Editing a minibinder against a Bradyrhizobium PepSY domain-containing protein

The binder covers a loop-rich surface of this Bradyrhizobium PepSY domain-containing protein, where exposed aromatic rings lie among acidic side chains and accessible backbone. The structures are computed, and every verdict rests on prediction, with no affinity measured.

Target sequence: MRRALLMTSALLLATPASAEILSWDGVGPVRLGMNVKAAEQALKTKLLPRQLPFEDDQCYVTWRADGQDPGLGYVIEHGKVTVIQVYSSDGKAPHVADTHGLEIGAAEGAIEGAYGQVTKSLGFYDRGGNDVADTNAEHDPKDAKSDYSPEYQLEVESPDHKRSILFTAQAGKVIRLSTGLRPTVLEPEPCQ

Starting binder sequence: MRLLVIVEVLHINEKKKLRERFIAPIIIESDEELTMEEVMEKVEEELKNRGYSPYAKILFVHEI

The predicted pose of the binder on its target:
């Protein structure tokens, strides 16, 4: 069959789209610690300028200016990429997976199977300390059985403890990923 | 004017009993300059048209 060899290989869109790889080092071409210009060169597009009133040049979140991959957010601290956030966008998951193939939609249980040490906790908005999921409901014992599934954070620290991959899971499924420098990667609303 | 607005949506999914959080890029076109209140109103309207709950946090506003 390789006699028509050439044509068949050229038509094999067998790998039409590979997921970009998320690791403790970054996502796809963007590495943690890159300055903004280097990240723009790696992405082949500009990043949006800082704009929100509570942000400054020393800490802000940005996205690609070309409007591609709006689910990928970049936290910039002191001119460098410190966290890359991976959200679904418009009901579609970005094409991003970690080094074990874990992506948005993966089973939560697969995280512990892939990584030896995983720290699981309630997500920020579901903790009792800041009024979980809506506050008064989570503090009242009668409301502890909210019908809504809480978010969980599953943290995988790098061996040197300077970085983490953070999975957010809800109803047994990964709904977000991020990778970044500690402690910023653990903040629900960085630069605030 | 044309604005790119990046929002984080909180969609209340009553059927699945989930509070879904995701990013939504929104394009707003206007012949007039808009206040932030007007931008939010247009964002909420667009989310409603997409079938989402109107709860959103504006993450970025950029004129394109």
């Amino acid at each position: 069959m390789r006699r028509a060899l050439l044509m068949t290989s050229a038509l094999l869109l067998a790998t039409p789209a590979s997921a970009e790889i998320l690791s403790w080092d970054g996502v796809g071409p963007v590495r943690l610690g890159m300055n903004v210009k280097a990240a723009e060169q790696a992405l082949k597009t500009k990043l949006l300028p800082r704009q929100l009133p509570f942000e400054d040049d020393q800490c802000y979140v940005t996205w690609r200016a070309d409007g591609q991959d709006p689910g990928l957010g970049y936290v910039i601290e002191h001119g460098k990429v410190t966290v890359i956030q991976v959200y679904s966008s418009d009901g579609k998951a970005p094409h991003v997976a970690d080094t074990h193939g874990l992506e948005i939609g993966a089973a939560e249980g697969a995280i512990e199977g892939a990584y030896g040490q995983v720290t699981k906790s309630l997500g920020f908005y579901d903790r009792g300390g800041n009024d979980v999921a809506d506050t008064n409901a989570e503090h009242d014992p009668k409301d502890a059985k909210s019908d809504y599934s809480p978010e969980y954070q599953l943290e995988v620290e790098s061996p040197d403890h300077k970085r983490s991959i953070l999975f957010t899971a809800q109803a047994g499924k990964v709904i977000r990923l991020s990778t970044g420098l500690r402690p910023t990667v653990l903040e629900p609303e960085p630069c605030q | 004017m044309r604005l790119l607005v990046i929002v984080e949506v909180l969609h209340i999914n009553e059927k699945k009993k989930l509070r879904e959080r995701f990013i939504a890029p929104i394009i707003i076109e206007s012949d007039e300059e808009l206040t932030m209140e007007e931008v939010m109103e247009k964002v909420e309207e667009e989310l409603k048209n997409r079938g989402y709950s109107p709860y959103a946090k504006i993450l970025f506003v950029h004129e394109i």

The 64-residue binder meets the target mainly through three strands. Each candidate edits the binder and is compared with the template, the best design so far.

The first candidate combines F22->I and H62->R. F22, on the second strand, rests against target D90, and H62, on the third, against target L48 and P49. With these edits, the binder likely ranks far below the template. No reliable pose emerges. Losing either ring could matter, but the two effects cannot be separated.

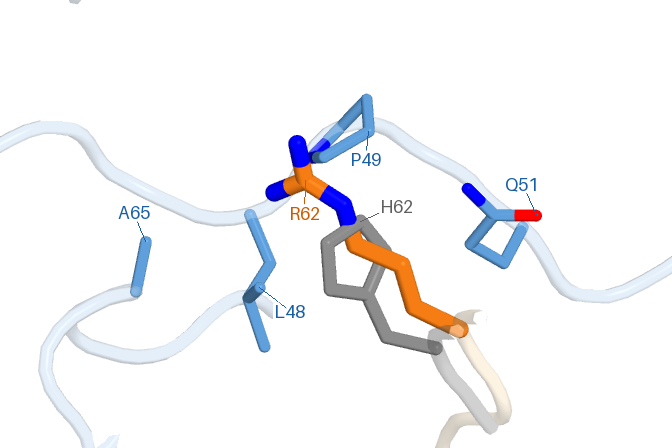
H62->R near target L48, P49 and Q51, with the old side chain gray, the new one orange and target residues blue. In every panel, a dashed line is a polar contact in that particular model; a bond that most other predictions lack is treated as absent in the text.

R19->N replaces a second-strand arginine that forms a salt bridge with target D126, lies against Y148 and hydrogen-bonds to Q170 through backbone. The edit is predicted to weaken binding greatly. The model cannot place this binder with confidence, perhaps because asparagine lacks both arginine's reach and its charge.

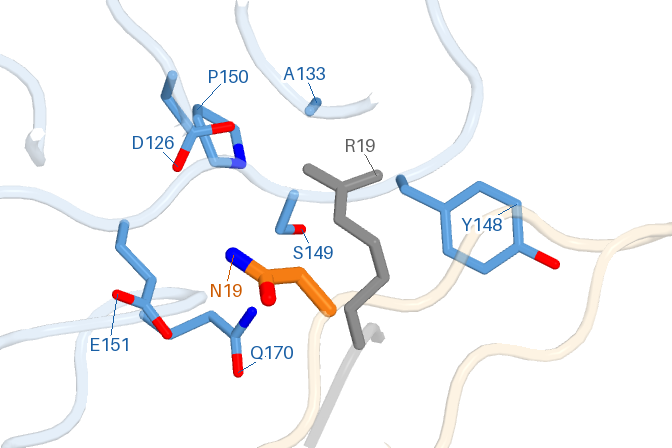
R19->N laid onto the earlier design's pose, near target D126, Y148 and Q170.

H62->Y changes the histidine beside target L48 and P49. Introduced into this binder, it is a predicted improvement. Tyrosine keeps both contacts and adds target Q51, while binder L4 now reaches target L48. The larger ring may cover this patch better, although binder E14 loses its hydrogen bond to target Y148. This candidate becomes the template.

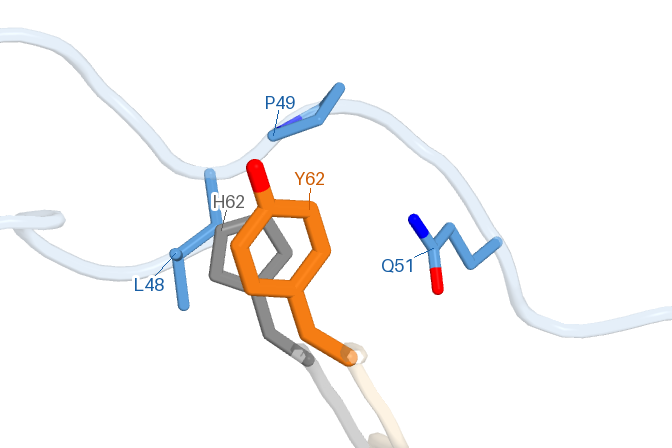
H62->Y with target L48, P49 and Q51.

L4->R replaces the first-strand leucine now touching target L48. Taken alone, this variant is predicted to bind more tightly than the template. Arginine lies against target G67 instead, and binder F60 regains a contact with target Q51. A long, polar side chain plausibly suits this loop's exposed backbone. The edit joins H62->Y in the template.

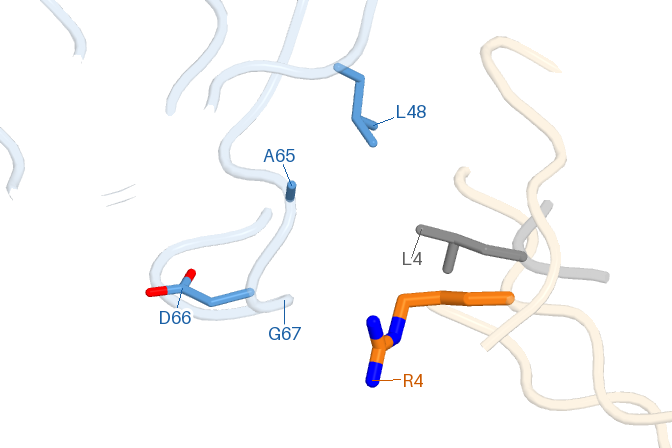
L4->R with target L48, A65, D66 and G67.

L10->N alters a first-strand residue with no steady target contact. The variant is expected to bind worse. Asparagine makes no lasting contact either, but the salt bridge from binder R19 to target D126 disappears. The effect may be indirect, since asparagine is a poorer strand former than leucine.

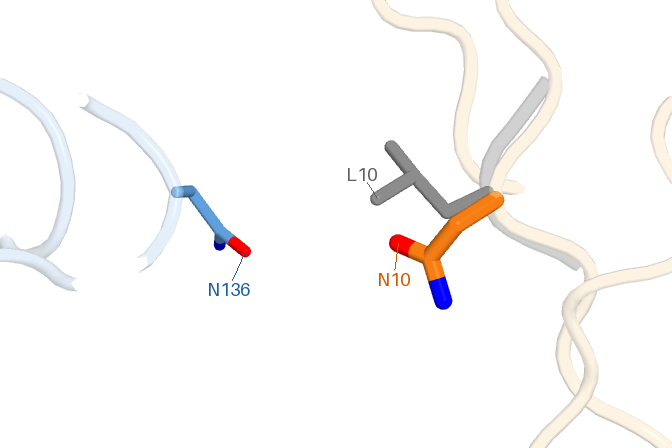
L10->N near target N136.

L18->W enlarges a second-strand residue resting on target Q170. With it, the binder likely ranks far below the template. Tryptophan touches target S149 and A171 as well as Q170, but binder K17 and R19 lose their salt bridges to target D147 and D126. The bulky ring may push its neighbours out of position.

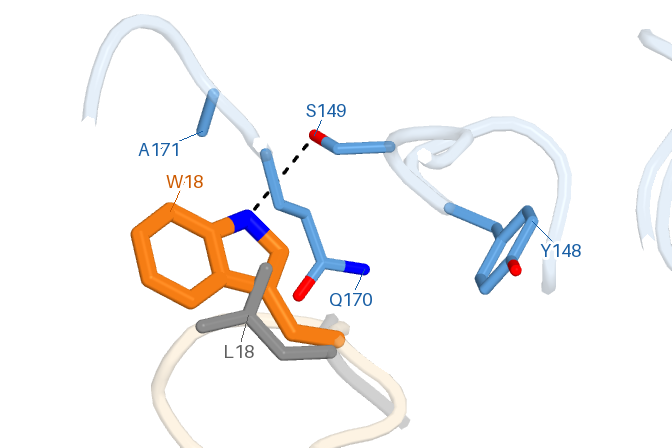
L18->W with target S149, Q170 and A171.

The next candidate pairs L10->N, at that noncontacting position, with L59->K, where a third-strand leucine lies against target W63. Together they weaken predicted binding. Lysine keeps the W63 contact and adds a salt bridge to target E189. Given its earlier result, L10->N is the likelier cause.

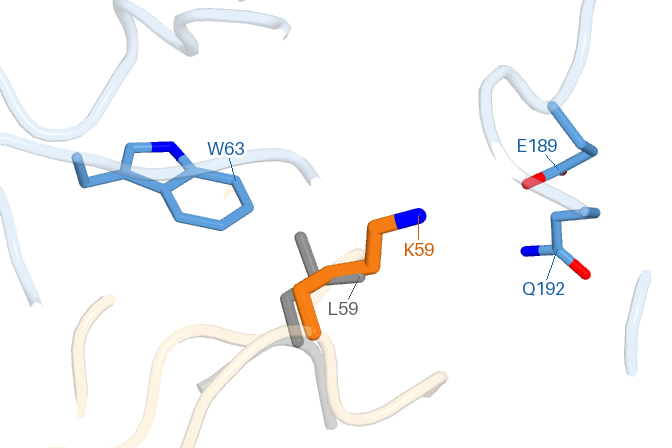
L59->K with target W63, E189 and Q192.

L59->K now comes alone, again replacing the leucine on target W63. It is a neutral change for predicted binding. Lysine still touches the ring, this time without the salt bridge. Its carbon chain can apparently stand in for leucine. The template keeps L59.

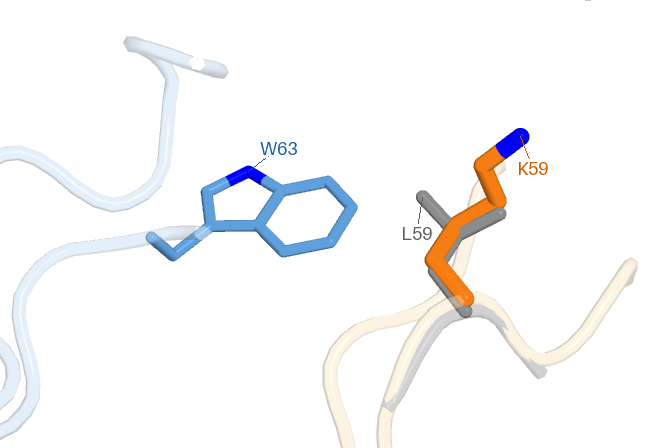
L59->K with target W63.

L59->K is then combined with Y62->H, changing residues that touch target W63 and L48, respectively. This variant is predicted to bind about as tightly as the template, which stays unchanged. Both contacts persist, and binder R4 gains a hydrogen bond to the backbone of target A65, while binder R19 loses target D126. Tyrosine's earlier advantage seems to depend on its surroundings.

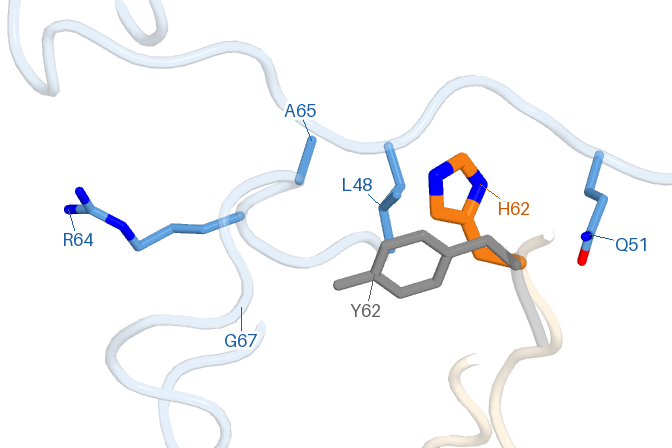
Y62->H with target L48, Q51 and A65.

I23->Y changes a second-strand residue that sits against target P70, G71 and Y87, with its backbone hydrogen-bonded to target S88 and D90. The variant is expected to bind much worse. Tyrosine preserves that pairing, reaches target W63 and hydrogen-bonds to Q85, but loses P70 and a backbone bond to S89. The site may be too snug for a ring, whatever contacts it adds.

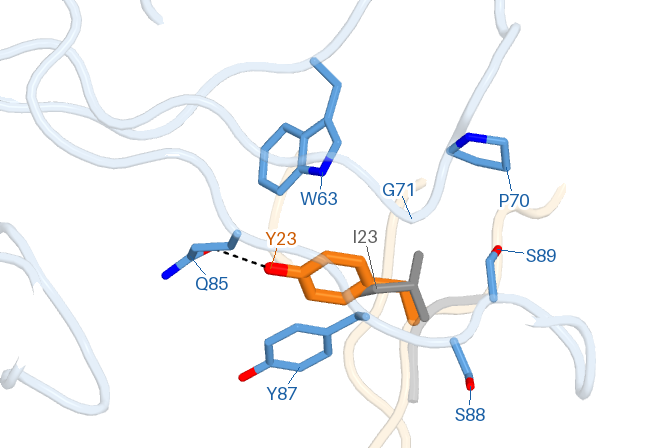
I23->Y with target W63, P70, Q85 and Y87.

Y52->W and Y55->S come together. Binder Y52, in a loop, hydrogen-bonds to target D90, while binder Y55, on the third strand, has no steady target contact. With both edits, the binder likely ranks below the template. Tryptophan touches D90 without the hydrogen bond, serine stays out of contact, and binder K17 and R19 lose their salt bridges. Either edit could have shifted the binder's seating.

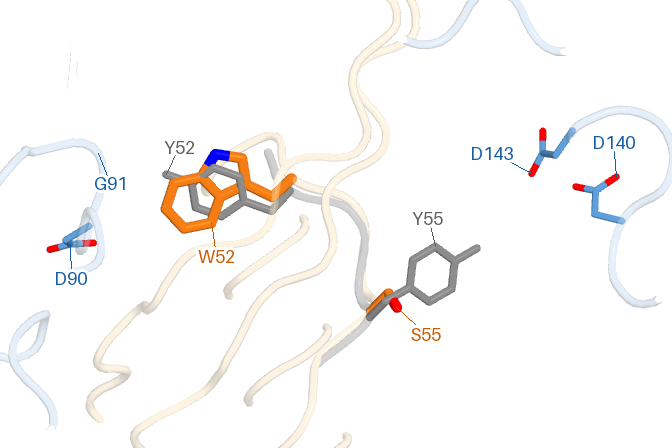
Y52->W and Y55->S near target D90, D140 and D143.

F22->L and V61->K replace the ring against target D90 and a third-strand valine with a backbone hydrogen bond to target Q51. The pair is expected to weaken binding sharply. Leucine only grazes target S88 and D90, lysine only brushes Q51, and binder K17 loses its salt bridge. Both sites appear to loosen, so neither edit can take the blame alone.

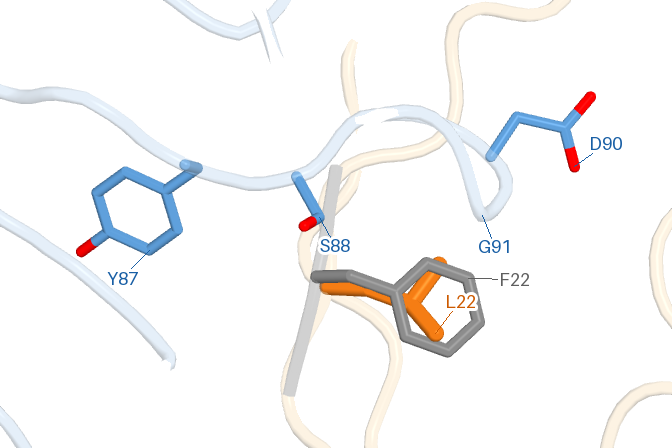
F22->L with target Y87, S88 and D90.

R21->W replaces a second-strand arginine lying against target Y125. In this binder, it is a predicted setback. Tryptophan leaves Y125 and makes only glancing contact with target Y87, E151 and R176. A flexible, positive side chain probably fits better beside acidic E151, which R21 pairs with in the starting design.

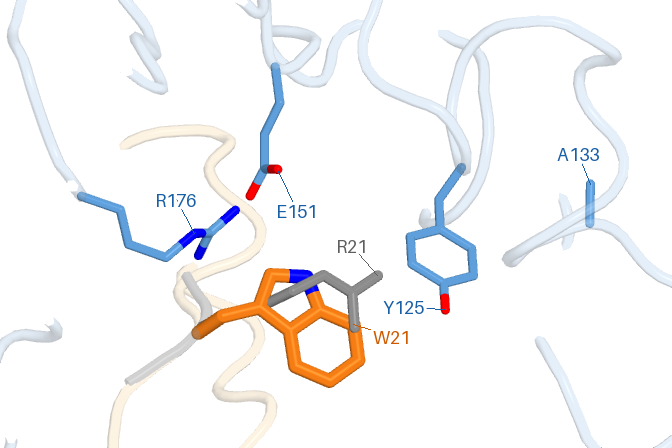
R21->W with target Y125, E151 and R176.

I12->S and K17->W change two residues touching target Y148, from the first and second strands. K17 also forms a salt bridge with target D147 and pairs its backbone with S149. This variant is predicted to bind far less tightly than the template. Its placement becomes uncertain. Losing nonpolar cover, losing the charge pair, or both could be responsible.

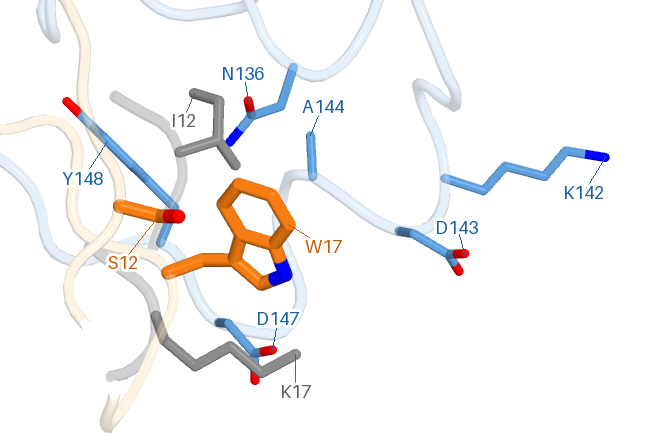
K17->W and I12->S near target D143, D147 and Y148.

N13->L alters a first-strand residue that only skims target Y148. The variant is predicted to bind worse. Leucine remains just as peripheral, and the small rearrangements around binder R4, F60 and Y62 do not explain the result.

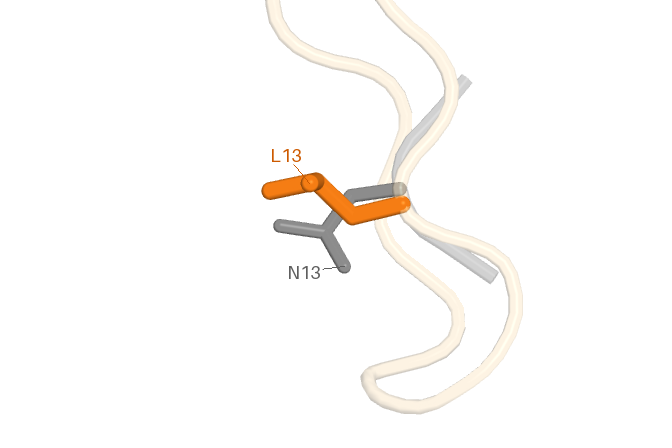
N13->L, with no target residue close enough to draw.

P25->V and F60->N replace a second-strand proline against target P70 and a third-strand ring spanning target L48, P49, Q51 and W63. With these edits, the binder likely ranks above the template. Valine keeps P70 and gains a backbone hydrogen bond to target D90, plausibly because it has the backbone NH that proline lacks. Asparagine retains only L48 and W63, while binder F22 and Y52 let go of D90. Neither edit is tested alone, so the gain belongs to the pair, and both are kept.

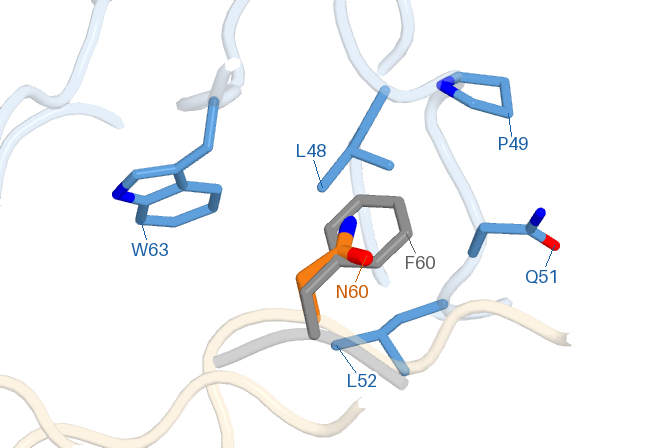
F60->N with target L48, P49, Q51 and W63.

This last candidate is the best overall. It carries L4->R, P25->V, F60->N and H62->Y, has a confidently modelled interface, and is predicted to bind far better than the starting design.

Final binder sequence: MRLRVIVEVLHINEKKKLRERFIAVIIIESDEELTMEEVMEKVEEELKNRGYSPYAKILNVYEI

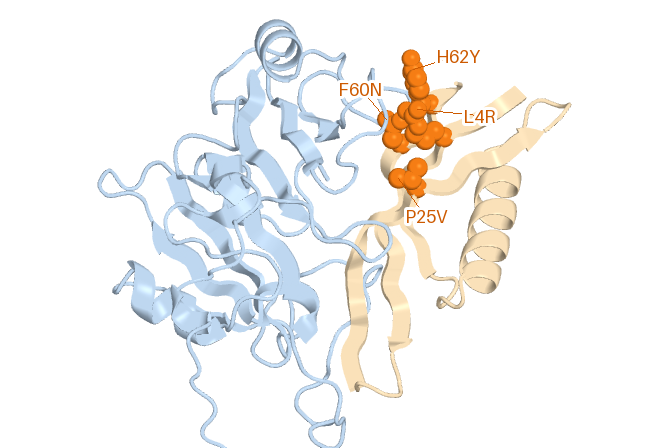
The final complex, with the target pale blue, the binder pale orange and side chains that differ from the start as orange spheres.

The predictions favor a binder anchored by its second strand, with backbone pairing to target S88, D90 and S149. Long, positive side chains suit binder positions 17, 19 and 21, which lie against target Y148 or Y125 near acidic D147, D126 and E151. Moderate-sized nonpolar residues suit positions 18 and 23, against target Q170 and Y87.

Elsewhere, the models favor arginine at binder position 4 beside the target's A65 loop, tyrosine or histidine at 62 against target L48, and V25 together with N60. Leucine and lysine both serve at 59 against target W63. Binder L10 and N13 are worth keeping despite their scant contact, as is F22, though it is only ever edited alongside another residue. The changes to avoid are large rings at 18, 21 and 23 and a short, neutral residue at 19. Added contacts alone do not make a better predicted binder.